Researcher: This site on a Bacillus acyl carrier protein mixes greasy side chains with charged ones, spread over helices and loops. A binder has to cover the nonpolar surface without stranding polar groups away from water. Our candidate is a 115-residue nanobody.

The target sequence: MEDSLSKAVLDIISSFDGVNIGSEQVDFNKQLINYGVDSITFIKIIVKIENEFKIEIDDSVLNQNSLSTIQNIVKYLKNNVHEGRI

The starting nanobody: EVQLVESGGGLVQTGDSLRLSCAASGSLSSDFLGAWFRQAPGKQRELVARVYGLGAIFYADFAKVRFTISRDTAKQTVYLQMSSLRPEDTAVYYCAVKDNGRDYWGQGTQVTVSS

Predicted starting complex, target first:
């Protein structure tokens, strides 16, 4: 398993109805809205990520639209720069 | 109340292996998030590895090849297998757990790697 974190994020996003991510070479930098992720589906994705990863995503991060691509979500999960964050 | 106790640290030589253990007292969810951090004297605490609730794993760049994190949910224990240890791995290693929105930290275990 080359990158279990990226695979887990992709699997979660792909599990939602109306999300149009192909199974071949996925563009992690493409905007989620362009994969069919509307604002309601986006929130559902975030909640599922929080529950499955056992993390909490700060409302300020969500309000800044900084999680708009698969890559942005993966980088957020990898981010260990914020103090005290486990 | 959950408390974490690290063990397995000590003085070793360059090239040696060590296995750190972090056992929780008290009850954790079976999908708790586990992590190891380290702090060398005079430096900031840095992430070594994280195992997320669903089992996905992230390693810091320095740890990717030589260290392995794992979790035993039945024993409520997080492990860090360290191989090919180097003097620059000398630090206090801290276990951390997130469960049900709460953060828990161990008191740390010293790892010292002599040349």
């Amino acid at each position: 398993m080359e990158d279990s974190l990226s695979k887990a994020v992709l699997d979660i996003i792909s599990s939602f109805d109306g999300v149009n991510i192909g199974s071949e070479q996925v563009d992690f930098n493409k905007q989620l809205i362009n994969y069919g992720v509307d604002s309601i589906t986006f929130i559902k994705i975030i909640v599922k990520i929080e529950n499955e990863f056992k993390i909490e995503i700060d409302d300020s991060v969500l309000n800044q639209n900084s999680l708009s691509t698969i890559q942005n979500i993966v980088k957020y999960l990898k981010n260990n720069v914020h103090e005290g964050r486990i | 109340e959950v408390q974490l106790v690290e063990s397995g640290g000590g003085l070793v030589q360059t090239g040696d292996s060590l296995r750190l253990s972090c056992a929780a007292s008290g009850s954790l969810s079976s999908d708790f998030l586990g992590a190891w951090f380290r702090q060398a004297p005079g430096k900031q605490r840095e992430l070594v590895a994280r195992v997320y609730g669903l089992g996905a794993i992230f390693y810091a760049d320095f740890a990717k090849v030589r260290f392995t994190i794992s979790r035993d949910t039945a024993k409520q224990t997080v492990y860090l297998q360290m191989s090919s240890l180097r003097p620059e791995d000398t630090a206090v290693y801290y276990c951390a757990v997130k469960d049900n929105g709460r953060d828990y930290w161990g008191q740390g275990t010293q790892v010292t790697v002599s040349s």

Modeller: All structures and binding outcomes here are computed predictions, not assay results. Numbering runs sequentially along each chain, with no antibody scheme.

Researcher: The first nanobody variant combines leucine 33 to valine in CDR1 with alanine 96 to valine and tyrosine 104 to aspartate in CDR3. Leu33 rests against target Lys54, and Ala96 against target Ile86, which Tyr104 only grazes. What happens?

Modeller: Computed binding goes down sharply, and no reliable binding mode emerges. The loss cannot be assigned to any one change. The starting design remains the current lead.

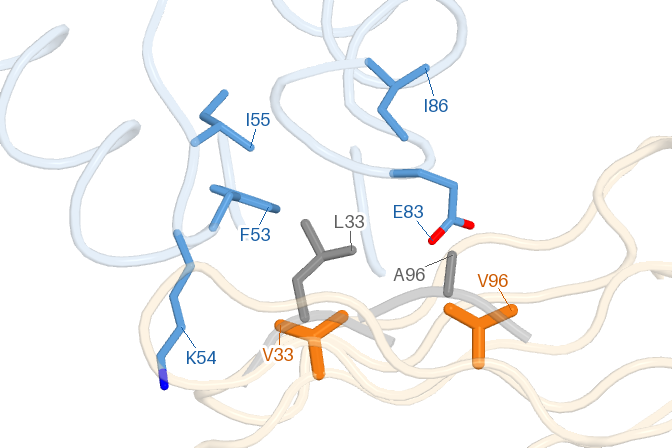
Leucine 33 to valine and alanine 96 to valine near target Lys54 and Ile86, with old side chains gray, new ones orange and target residues blue. Here and below, any dashes link polar atoms that lie close in one sampled model; the text counts only contacts that most of the models share.

Researcher: What about tyrosine 52 to tryptophan with phenylalanine 58 to aspartate, in CDR2? Tyr52 touches target Leu5, Phe53 and Ile55 and hydrogen-bonds to the target's Leu77 backbone. Phe58 lies against target Lys78.

Modeller: This ranks higher and becomes the current lead. Trp52 keeps the nonpolar contacts without the hydrogen bond, and Asp58 touches target Leu5 and Lys78. Binder Ile57 gains backbone pairing with target Ser4 and Leu5, while Gly53 loses its bond to target Phe53. The loop probably settles differently, though neither change is isolated.

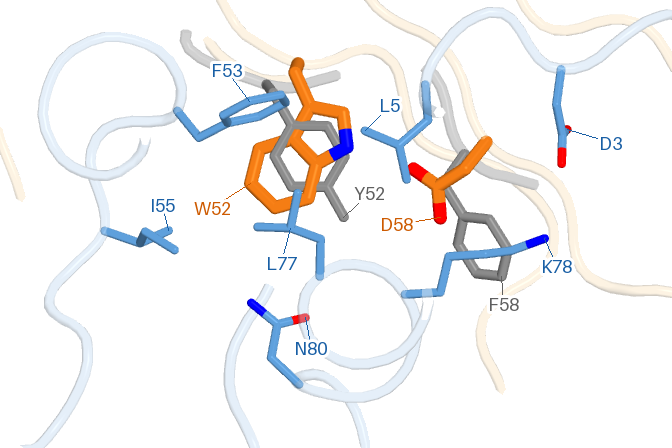
Tyrosine 52 to tryptophan and phenylalanine 58 to aspartate, with target Leu5, Phe53 and Lys78.

Researcher: Binder Leu33 now rests on target Ile86. How does leucine 33 to isoleucine fare?

Modeller: It scores below the current lead. Ile33 still meets target Ile86, and binder Phe37 shifts from target Val81 to Gly84. These contacts do not clearly explain the drop.

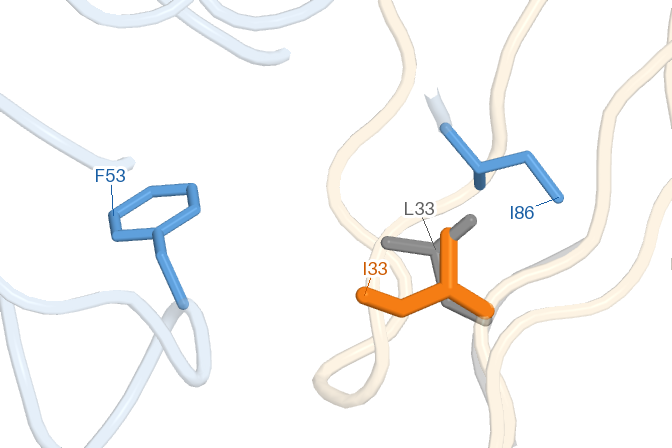
Leucine 33 to isoleucine beside target Phe53 and Ile86.

Researcher: And lysine 98 to arginine, in CDR3? Lys98 also lies against target Ile86.

Modeller: The predicted effect is strongly negative, with no dependable placement of the nanobody. Both residues are positive, so arginine's longer reach and broader tip may be the difficulty.

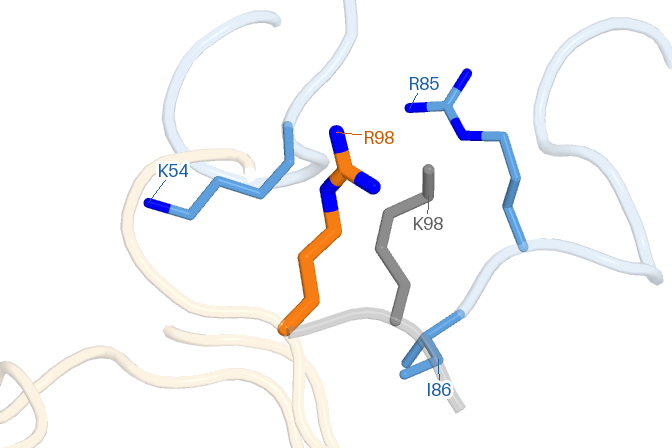
Lysine 98 to arginine, with target Lys54, Arg85 and Ile86.

Researcher: Asp103, in the same loop, touches target Ile86 too. What does aspartate 103 to glutamine do?

Modeller: The modelled interaction gets much weaker, and its geometry is uncertain. Glutamine is longer and neutral, so a short acid may better suit the chain end around target Arg85 and Ile86.

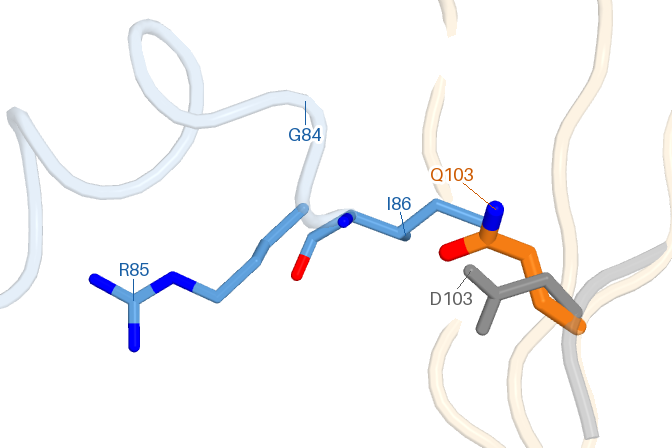
Aspartate 103 to glutamine, overlaid on the earlier pose near target Arg85 and Ile86.

Researcher: Consider tryptophan 52 to phenylalanine, leucine 54 to asparagine and isoleucine 57 to leucine, all in CDR2. Trp52 touches target Leu5, Phe53 and Ile55, Leu54 touches target Glu52 and Phe53, and Ile57 pairs its backbone with target Ser4 and Leu5.

Modeller: Computed binding goes up, and all three are carried forward. Phe52 covers the same patch, Asn54 adds a backbone hydrogen bond to target Glu52, and Leu57 keeps a bond to target Ser4 without the pairing. Binder Gly53 regains its bond to target Phe53, and binder Lys98 forms a salt bridge with target Glu56. A smaller ring may let the turn seat better, but the credit is shared.

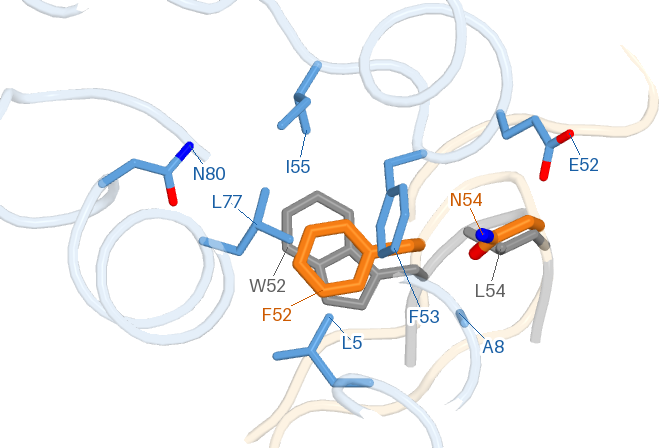
Tryptophan 52 to phenylalanine and leucine 54 to asparagine, with target Leu5, Glu52 and Phe53.

Researcher: Gly53 bonds to target Phe53 backbone to backbone. What follows from glycine 53 to leucine?

Modeller: The variant ranks far lower. Leu53 presses on target Lys54, and the backbone bond disappears, as do the salt bridges from binder Asp31 to target Lys54 and binder Lys98 to target Glu56. Glycine probably allows a close approach that a side chain obstructs.

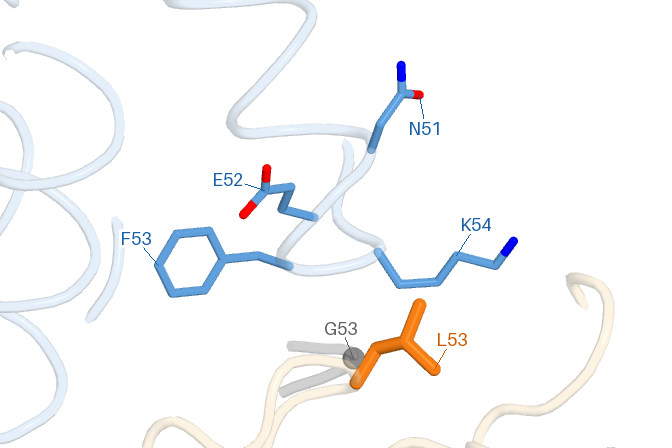
Glycine 53 to leucine beside target Glu52, Phe53 and Lys54.

Researcher: How about valine 97 to isoleucine? This CDR3 residue only brushes target Ile86.

Modeller: Computed binding is essentially unchanged, and the current lead stays. Ile97 is just as peripheral, so its extra carbon probably has little to cover.

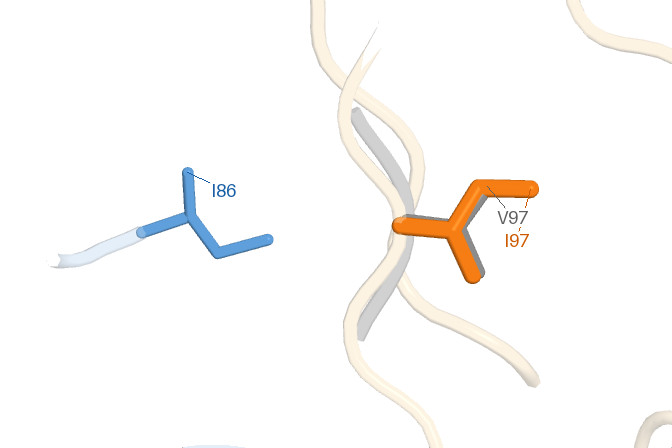
Valine 97 to isoleucine near target Ile86.

Researcher: Take aspartate 31 to histidine in CDR1, with phenylalanine 52 to tyrosine and glycine 53 to alanine. Asp31 pairs with target Lys54, Phe52 covers the patch around target Phe53, and Gly53 makes its backbone bond.

Modeller: Together they score far below the current lead. Tyr52 hydrogen-bonds to the target's Leu77 backbone, but His31 and Ala53 merely touch target Lys54. Losing the salt bridge and the glycine's backbone bond plausibly outweighs the gain, though the changes cannot be separated.

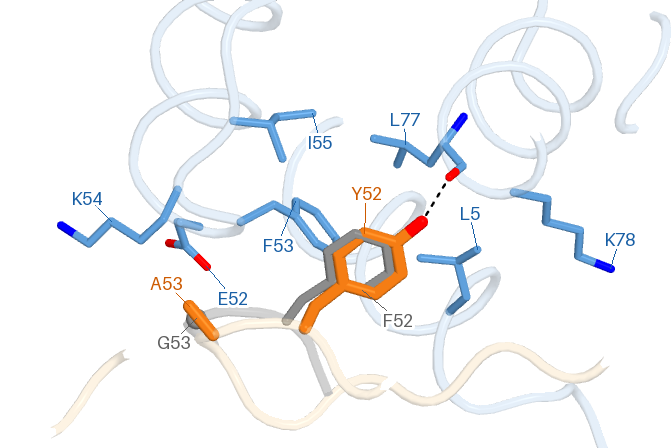
Phenylalanine 52 to tyrosine and glycine 53 to alanine, with target Phe53, Lys54 and Leu77.

Researcher: Binder Asn54 lies against target Glu52 and Phe53, with a backbone bond to the glutamate. What about asparagine 54 to serine?

Modeller: The predicted effect is negative. Ser54 keeps the same contacts, so the cause is unclear, although the smaller side chain may cover less surface.

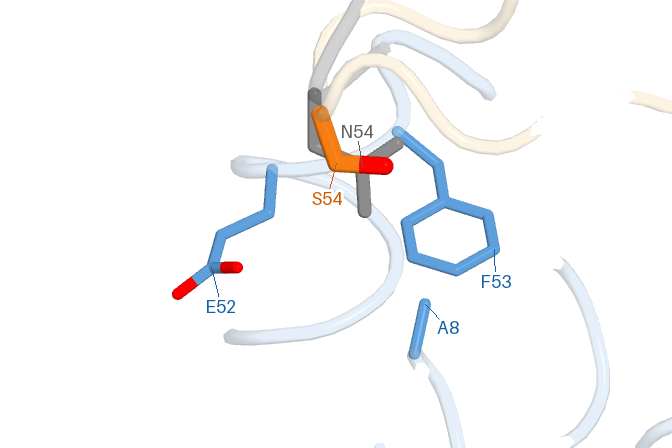
Asparagine 54 to serine, with target Ala8, Glu52 and Phe53.

Researcher: In the current lead, Leu33 only skims target Phe53, Lys54, Ile55 and Ile86. What does leucine 33 to isoleucine do here?

Modeller: The modelled interaction gets stronger, making this the current lead. Ile33 settles against target Lys54, and binder Asp58 gains a salt bridge with target Lys78, while binder Lys98 loses its own. The same change ranks lower in the earlier background, so its value seems to depend on how CDR2 positions the nanobody.

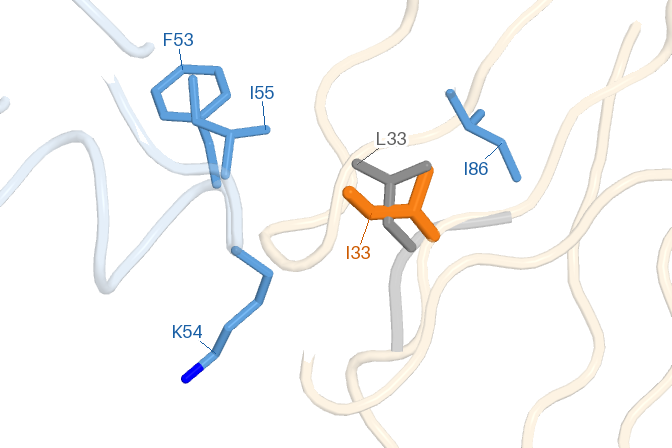
Leucine 33 to isoleucine among target Phe53, Lys54, Ile55 and Ile86.

Researcher: Now isoleucine 33 to valine with asparagine 54 to aspartate. Ile33 touches target Lys54, and Asn54 meets target Glu52 and Phe53.

Modeller: Computed binding goes down steeply, leaving no trustworthy structure. Aspartate could repel target Glu52, and valine offers less nonpolar surface. Either or both may matter.

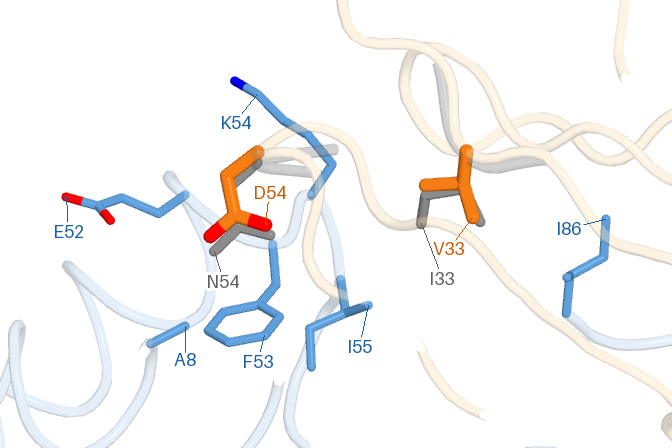
Isoleucine 33 to valine and asparagine 54 to aspartate, overlaid on the earlier pose near target Glu52 and Lys54.

Researcher: And asparagine 54 to tyrosine alone, at that same contact with target Glu52 and Phe53?

Modeller: It ranks much lower, with no convincing arrangement of the complex. The large ring may not fit this turn of the loop.

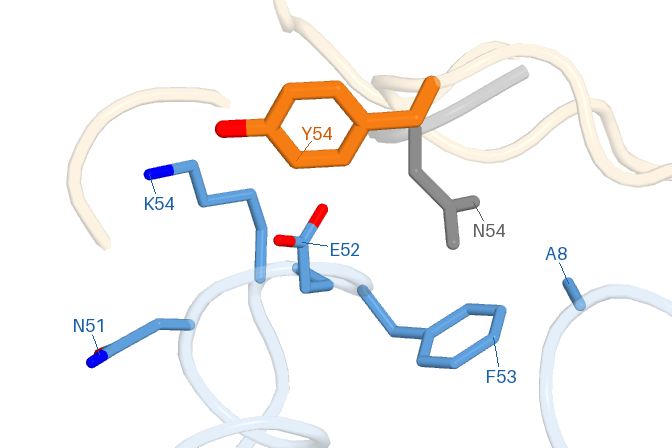
Asparagine 54 to tyrosine beside target Ala8, Glu52 and Phe53.

Researcher: Binder Phe52 now touches target Leu5, Phe53, Ile55 and Leu77. What happens with phenylalanine 52 to tryptophan?

Modeller: The modelled interaction gets far weaker. Trp52 keeps the other contacts but misses target Leu5, and binder Leu47 leaves target Val81. An earlier lead accommodates tryptophan, so its bulk probably conflicts with this particular loop arrangement.

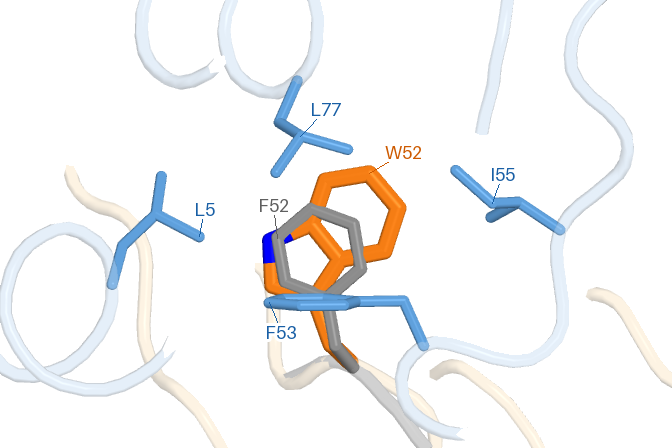
Phenylalanine 52 to tryptophan among target Leu5, Phe53, Ile55 and Leu77.

Researcher: What of isoleucine 33 to threonine, where the binder rests against target Lys54?

Modeller: That scores far below the current lead. Thr33 loses this contact and only grazes target Phe53 and Ile86. Threonine is branched like isoleucine but smaller and polar, suggesting that nonpolar bulk matters here.

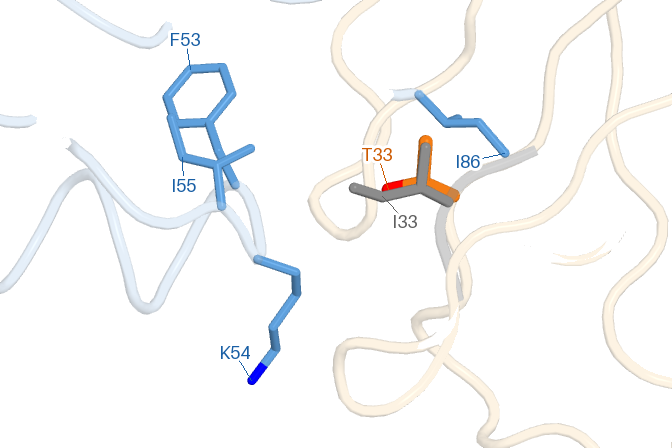
Isoleucine 33 to threonine, with target Phe53, Lys54 and Ile86.

Researcher: Next come arginine 50 to glycine and leucine 57 to alanine, in CDR2. Arg50 hydrogen-bonds to the backbones of target Leu77 and Ile86 and touches target Val81. Leu57's backbone bonds to target Ser4.

Modeller: The predicted effect is large and negative, and the nanobody finds no reliable position. Removing an arginine that ties two target segments together is a plausible cause, but the alanine may contribute.

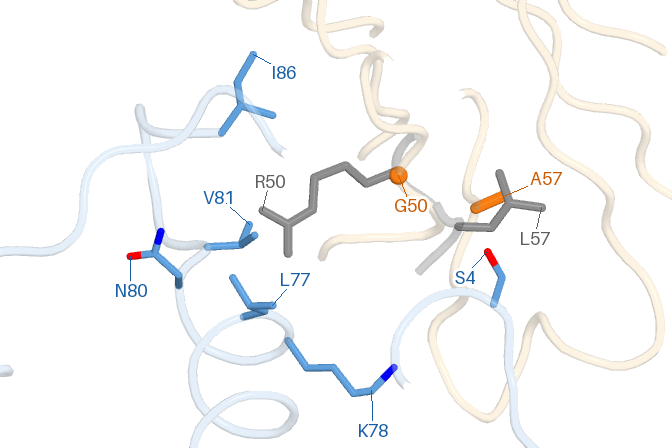
Arginine 50 to glycine and leucine 57 to alanine, overlaid on the earlier pose near target Ser4, Leu77 and Ile86.

Researcher: How about phenylalanine 52 to leucine with tyrosine 104 to threonine? Phe52 covers target Leu5, Phe53, Ile55 and Leu77, while Tyr104 hardly reaches target Ile86.

Modeller: The pair scores above the current lead and replaces it. Leu52 touches only target Phe53, and Thr104 has no lasting target contact. In the binder's framework, Phe37 gains target His82 and Arg45 forms a salt bridge with target Glu83. Smaller side chains may let the framework move closer, though neither change can claim that alone.

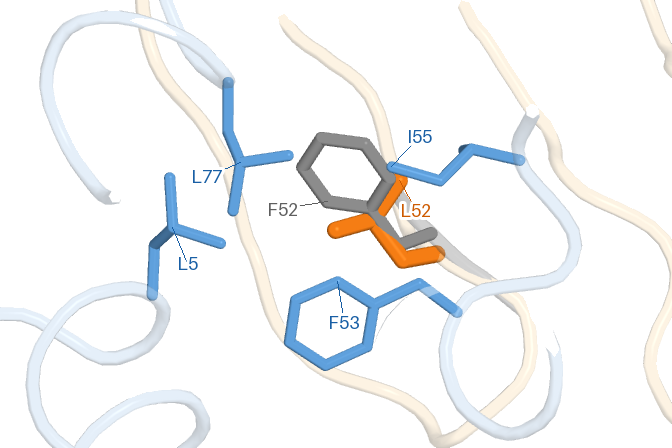
Phenylalanine 52 to leucine, with target Leu5, Phe53, Ile55 and Leu77.

Researcher: And leucine 52 to lysine with glycine 53 to serine? Leu52 rests on target Phe53, and Gly53 bonds to its backbone.

Modeller: Computed binding goes down a long way, with no credible complex to inspect. Lysine would bring charge to a greasy patch, and serine could crowd the turn. Either could be responsible.

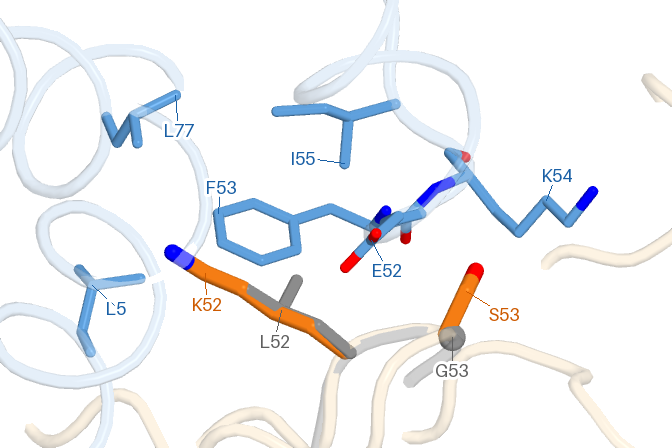
Leucine 52 to lysine and glycine 53 to serine, overlaid on the earlier pose near target Phe53 and Lys54.

Researcher: Which design is best overall?

Modeller: The one carrying leucine 33 to isoleucine, tyrosine 52 to leucine, leucine 54 to asparagine, isoleucine 57 to leucine, phenylalanine 58 to aspartate and tyrosine 104 to threonine. It ranks far higher than the start, and its interface is predicted with confidence.

Its sequence: EVQLVESGGGLVQTGDSLRLSCAASGSLSSDFIGAWFRQAPGKQRELVARVLGNGALDYADFAKVRFTISRDTAKQTVYLQMSSLRPEDTAVYYCAVKDNGRDTWGQGTQVTVSS

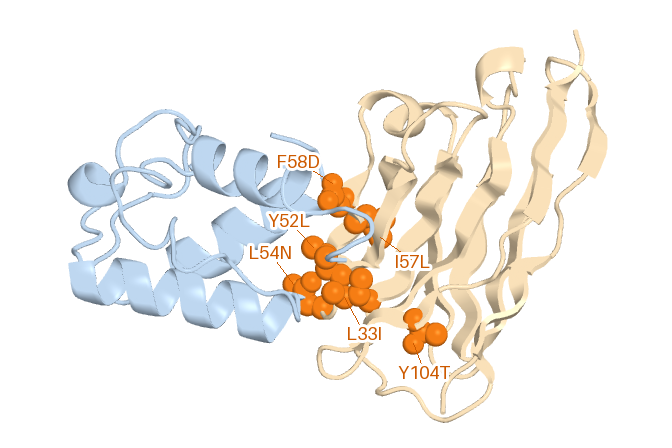
The final complex, with the target pale blue, the binder pale orange and side chains that differ from the start as orange spheres.

Researcher: So what does this target want from a binder?

Modeller: The predictions favor a CDR2 that lies close enough to pair backbones, with Gly53 bonding to target Phe53, Asn54 to target Glu52 and Leu57 to target Leu5. They favor moderately sized nonpolar side chains nearby: Leu52 against target Phe53 and, with this CDR2, Ile33 against target Lys54.

The target's terminal Ile86 is surrounded by binder Phe37, Ala96, Lys98, Asp103 and Trp105, while binder Arg50 links its backbone to that of target Leu77. Complementary charges complete the modelled interface, with binder Asp31, Arg45, Asp58 and Lys98 meeting target Lys54, Glu83, Lys78 and Glu56, respectively.

On the binder, the predictions argue against threonine at 33, tryptophan at 52 in the later loop, serine or tyrosine at 54, and even the modest substitutions of arginine at 98 or glutamine at 103. Every variant that replaces Gly53 ranks far lower. Charge at 52 or 54 and loss of Arg50 also look unfavorable, though only in combined changes. Above all, the predictions favor judging each side chain alongside its neighbours, since the same change can move computed binding in either direction.